# Nanobody variants against a DUF2093 domain-containing protein

The target is a DUF2093 domain-containing protein from Pseudomonadota: MLNKLGLSGHGEAKVEYLDGDFRIISPGAYVLCAVTGERIPLEQLSLWSVDRQEAYATPQIALERTFPNAAKKKA

The starting nanobody, numbered sequentially along its chain, is: EVQLVESGGGLVQPGRSLTLSCAASGSILSTYIMGWYRQAPGKQRELVAAILGGSTLYADSVKGRFTISRDNAKNSIYLQMNSLRPEDTALYYCARQSLTRPSLKYWGQGTQVTVSS

All structures and binding changes here come from computed predictions of each variant's interface, and none has been measured.

## CDR2 and CDR3 contacts

The first step is Ser55Gly, in the binder's CDR2, where the serine rests against Pro59 and Gln60 on a target helix. The Ser55Gly variant is predicted to gain affinity. Gly55 only grazes target Pro59, Gln60 and Leu63, so added packing is an unlikely explanation. Glycine may relieve crowding, or allow a backbone conformation that is awkward for other residues. This variant becomes the parent sequence, the one on which further mutations are made and against which they are judged.

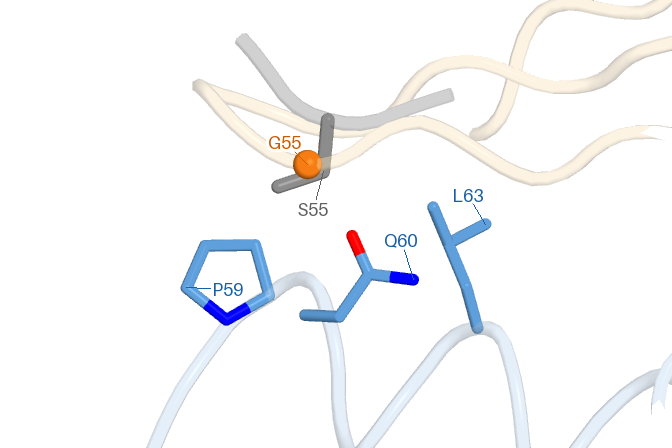
Ser55Gly beside target Pro59, Gln60 and Leu63, with the old side chain in gray, the new residue in orange and target residues in blue. Only one of the repeated predictions is pictured each time, with dashes for its possible hydrogen bonds; a bond that most other predictions lack is treated as absent in the text.

Arg101Gly removes a CDR3 side chain that lies against target Asp19 and Val50 and forms salt bridges with Asp19 and Asp51. In this variant, the modeled interaction is essentially preserved. Gly101 retains just a faint contact with Val50. The salt bridges apparently contribute little overall, as often happens when water competes for the charged groups. The parent sequence keeps its arginine.

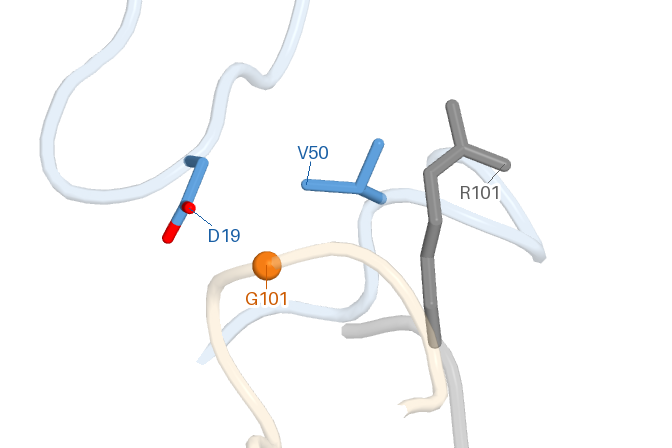
Arg101Gly with target Asp19 and Val50, the previous binder superimposed on the new pose.

Back in CDR2, Leu52Thr replaces a leucine that sits against Pro59 and Leu63 of the target helix. When modeled, the mutation appears to impair binding severely. Thr52 reaches Leu63 but not Pro59, and binder Leu99 also loses its contact with target Leu47. A short, partly polar side chain probably covers this hydrophobic patch poorly.

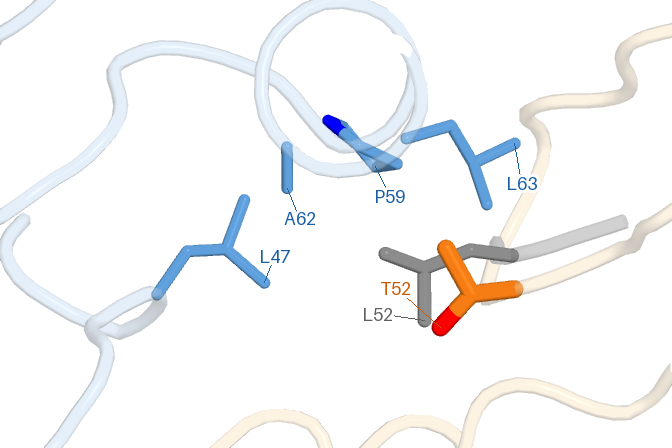
Leu52Thr among target Leu47, Pro59, Ala62 and Leu63.

Leu52Trp puts a much larger side chain in place of the same leucine on target Pro59 and Leu63. The variant is predicted to lose a great deal of affinity. It cannot be placed reliably on the target, so there are no new contacts worth interpreting. The indole may simply be too bulky for the space, and Leu52 stays.

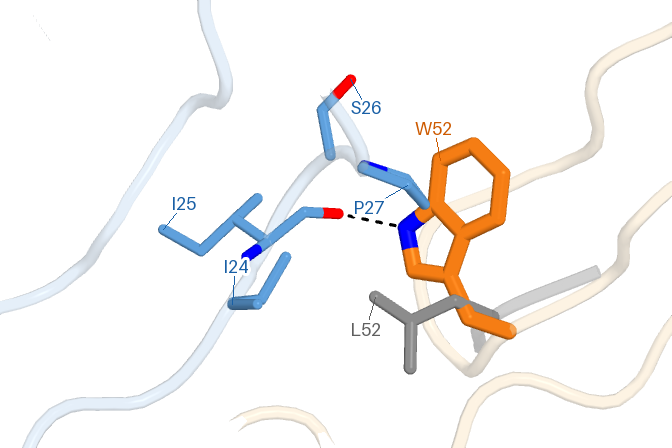
Leu52Trp with target Ile24, Ile25, Ser26 and Pro27, the previous binder superimposed on the new pose.

Thr56Ser trims a methyl group from a CDR2 residue whose backbone hydrogen-bonds to target Gln60. The computed interaction remains about as strong as before. Ser56 makes the same bond, as one would expect of a main-chain contact, and the methyl seems dispensable. With no clear gain, the mutation is not carried forward.

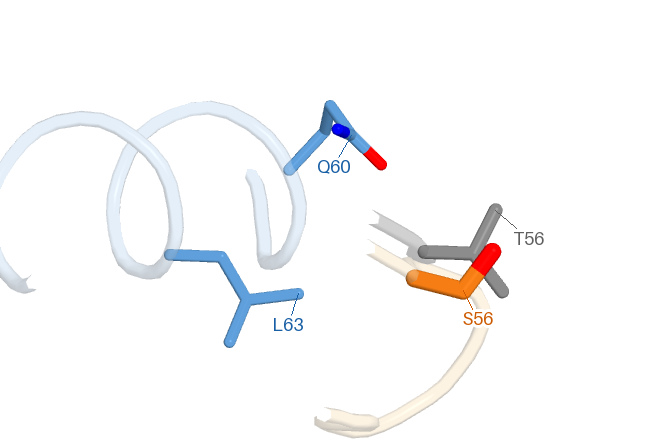
Thr56Ser next to target Gln60 and Leu63.

## CDR3 along the target strand

Leu99Trp changes a CDR3 leucine that spans two elements of the target, touching Leu47 on a strand and Ala62 on the helix. This variant loses predicted affinity. Trp99 lies along target Ser46, Leu47 and Trp48 and no longer meets Ala62. The ring probably cannot settle between strand and helix as leucine does, and its extra contact along the strand does not seem to compensate.

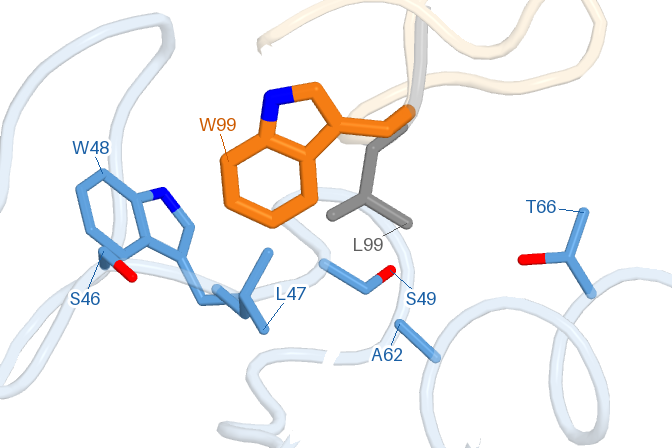
Leu99Trp with target Ser46, Leu47, Trp48, Ser49, Ala62 and Thr66.

Next door, Thr100Ile replaces a threonine that hydrogen-bonds to target Asp19, leans on Trp48 and Val50, and pairs its backbone with that of Val50. In the Thr100Ile variant, the modeled interaction is weakened. Ile100 keeps the backbone bond and touches Asp19 and Val50, but the hydrogen bond to Asp19 and the Trp48 contact are gone, as is the packing of binder Arg101 against Asp19. A likely cost is placing plain hydrocarbon beside a carboxylate. The parent sequence retains both Leu99 and Thr100.

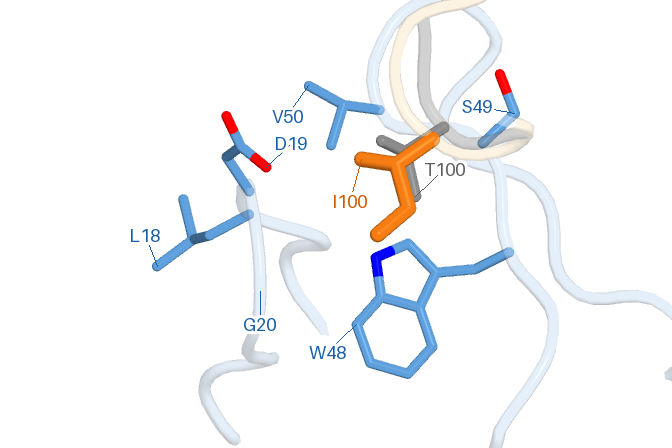
Thr100Ile near the target segments Leu18 to Gly20 and Trp48 to Val50.

## The helix around Pro59 and the acidic loops

Gly55Lys adds a long, charged side chain in CDR2, where glycine only brushes target Pro59, Gln60 and Leu63. In the model, this appears to impair binding. Lys55 makes fuller contact with Pro59 and Gln60, but the backbone hydrogen bond from binder Thr56 to Gln60 disappears. Making room for the side chain may shift the loop, and the mutation is dropped.

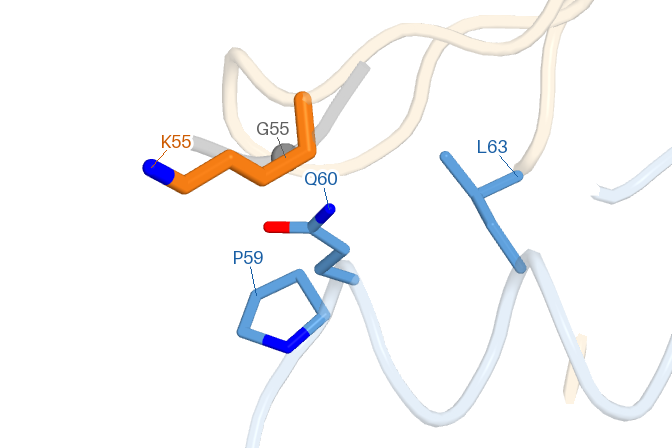
Gly55Lys beside target Pro59, Gln60 and Leu63.

Arg101Leu puts a neutral, hydrophobic residue in place of the CDR3 arginine that touches target Val50 and pairs with Asp19 and Asp51. The variant is expected to keep roughly the same affinity. Leu101 rests on Asp19 and Val50 with no salt bridges, which supports the idea that the charge here matters little.

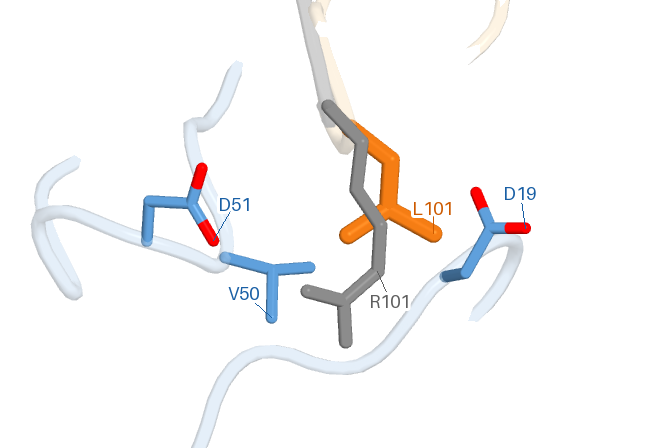
Arg101Leu facing target Asp19, Val50 and Asp51.

Arg101Trp exchanges that arginine, with its two salt bridges and its Val50 contact, for a large aromatic ring. Here too the predicted interaction is preserved. Trp101 covers target Asp19, Val50 and Asp51. Since glycine, leucine and tryptophan all fare about as well as arginine, this is probably a roomy position at the rim of the interface. Neither leucine nor tryptophan enters the parent sequence.

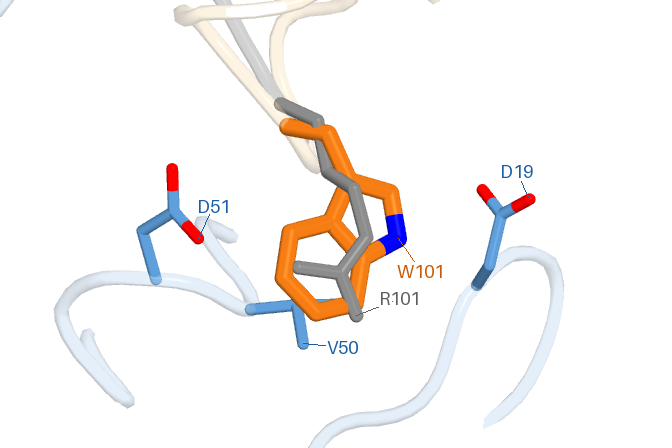
Arg101Trp facing target Asp19, Val50 and Asp51.

Leu52Val shortens the CDR2 leucine on target Pro59 and Leu63 while keeping it aliphatic. The modeled mutation appears to weaken binding, though less than threonine or tryptophan does. Val52 still touches both residues, so the contacts alone do not explain the loss. Taken together, the substitutions suggest that the patch needs leucine's reach and shape as well as its hydrophobicity, and the leucine remains.

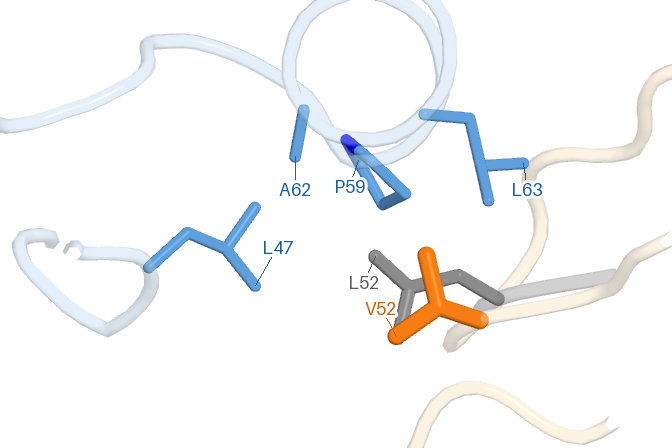
Leu52Val among target Leu47, Pro59, Ala62 and Leu63.

Gly53Thr gives a side chain to the adjacent CDR2 glycine, which has only a glancing contact with target Pro59. The variant's computed affinity holds about steady. Thr53 now sits against Pro59, so there seems to be room for it, but the added contact brings no evident benefit. The parent sequence is unchanged.

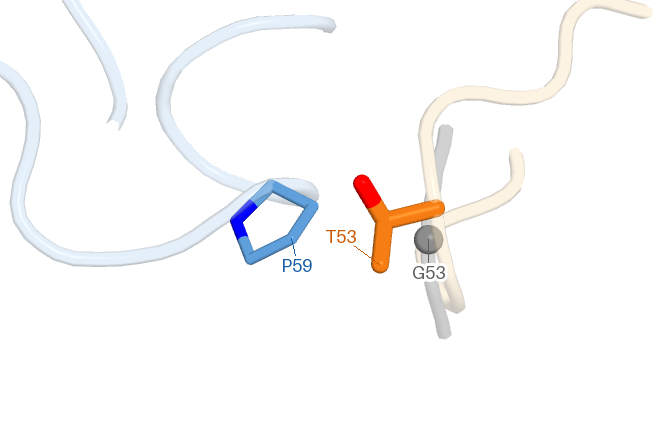
Gly53Thr next to target Pro59.

Gly55Pro puts the most constrained residue where flexible glycine skims target Pro59, Gln60 and Leu63. In this variant, the interaction is predicted to weaken. Like lysine, Pro55 presses on Pro59 and Gln60 while binder Thr56 loses its backbone bond to Gln60. Serine keeps that bond yet also trails glycine, so the bond cannot be the whole story. Tight space or a backbone geometry suited to glycine would fit all of these results, and Gly55 stays.

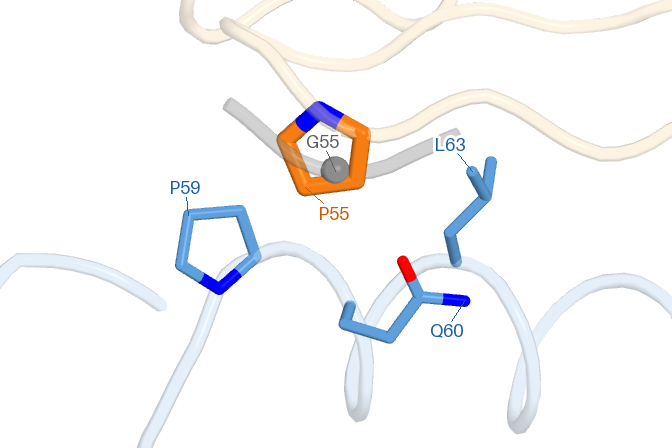
Gly55Pro beside target Pro59, Gln60 and Leu63.

## CDR3 across the strand and helix

Leu99Tyr places a phenol ring where the binder's leucine bridges target Leu47 and Ala62. Once modeled, it appears to impair binding. Tyr99 hydrogen-bonds to the backbone of target Ser46 and lies against Leu47 and Trp48, while binder Leu57 picks up target Ala71. Despite these additions, tyrosine gives up Ala62 just as tryptophan does, which again suggests that an aliphatic fit between strand and helix is what counts. The mutation is not kept.

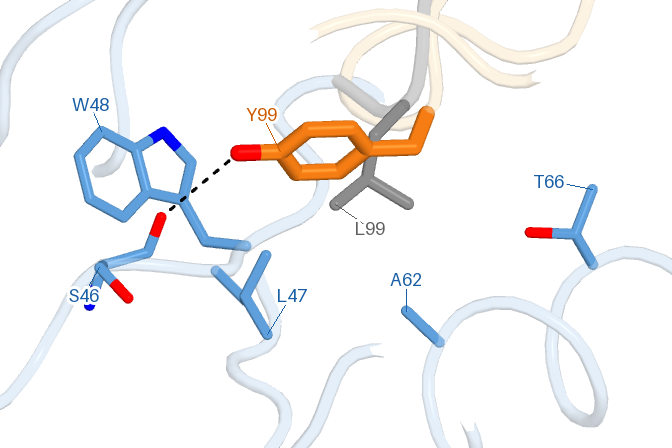
Leu99Tyr with target Ser46, Leu47, Trp48, Ala62 and Thr66.

Gln97Ile alters the start of CDR3, where glutamine lies against target Phe67, just past the helix. The Gln97Ile variant gains predicted affinity. Ile97 has the same partner, so the difference presumably lies in the quality of the contact. Binder Ile33, Leu47, Ala50 and Leu57 already gather around Phe67, and a hydrocarbon should suit that setting better than an amide that is costly to strip of water. Ile97 joins Gly55 in the parent sequence.

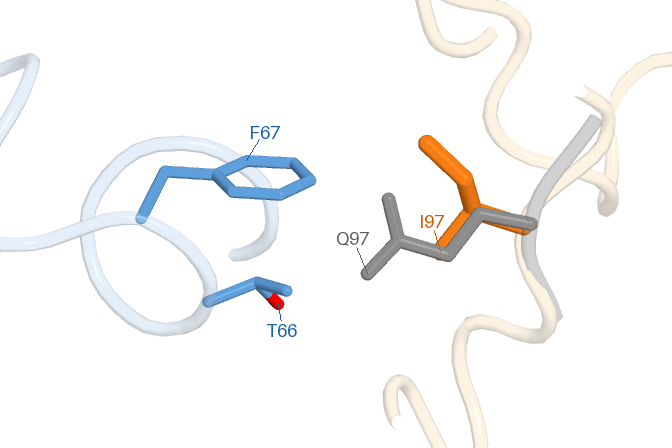
Gln97Ile beside target Thr66 and Phe67.

Thr100Lys replaces the CDR3 threonine that hydrogen-bonds to target Asp19, touches Trp48 and Val50, and pairs with the Val50 backbone. The computed interaction stays about level with that of the parent sequence. Lys100 bonds to the backbone of Asp19, lies along Asp19, Trp48 and Val50, and makes main-chain bonds with both Val50 and Asp51. Binder Leu99 also gains a contact with target Tyr56. Unlike isoleucine, lysine offers a donor and keeps the Trp48 contact, which may be why it can stand in for threonine. It is not carried forward.

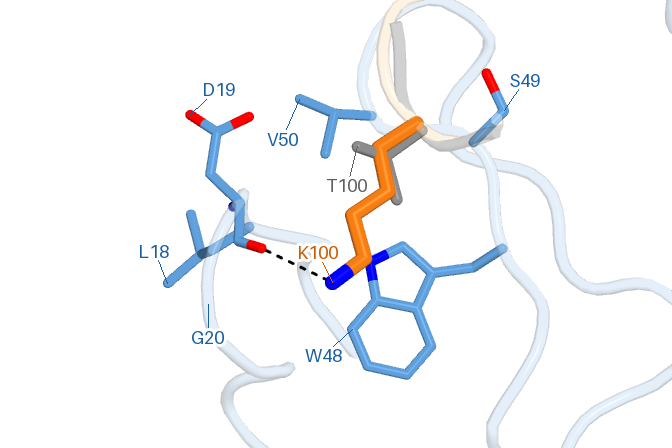
Thr100Lys near the target segments Leu18 to Gly20 and Trp48 to Val50.

## The interface as a whole

The best design of the series is Ser55Gly/Gln97Ile: EVQLVESGGGLVQPGRSLTLSCAASGSILSTYIMGWYRQAPGKQRELVAAILGGGTLYADSVKGRFTISRDNAKNSIYLQMNSLRPEDTALYYCARISLTRPSLKYWGQGTQVTVSS

It is predicted to bind far better than the starting nanobody, although confidence in its modeled interface is only moderate.

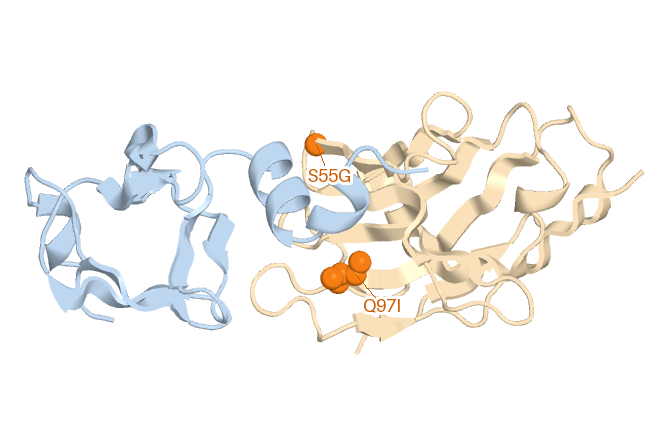
The whole Ser55Gly/Gln97Ile complex, with the target in pale blue, the binder in pale orange and the mutated positions as orange spheres.

The predictions favor a binder that lays well-fitted aliphatic side chains over the target's hydrophobic surface. That means binder Leu52 on target Pro59 and Leu63, binder Leu99 between target Leu47 and Ala62, and binder Ile97 on target Phe67. Binder Ile33, Leu47, Ala50 and Leu57 complete the cluster around Phe67, and framework Asp60 meets target Lys73 and Lys74, but no mutation tests their importance.

Around this core, the models prefer glycine at binder position 55, an intact backbone bond from position 56 to target Gln60, and a residue at position 100, threonine or lysine, that can hydrogen-bond to target Asp19 while touching Trp48 and Val50. Binder position 101 accepts very different side chains, and threonine at 53 and serine at 56 are tolerated.

The changes to avoid in the binder, going by these predictions, are shorter branched residues or tryptophan at 52, large aromatics at 99, a side chain at 55, and a purely hydrophobic residue such as isoleucine at 100.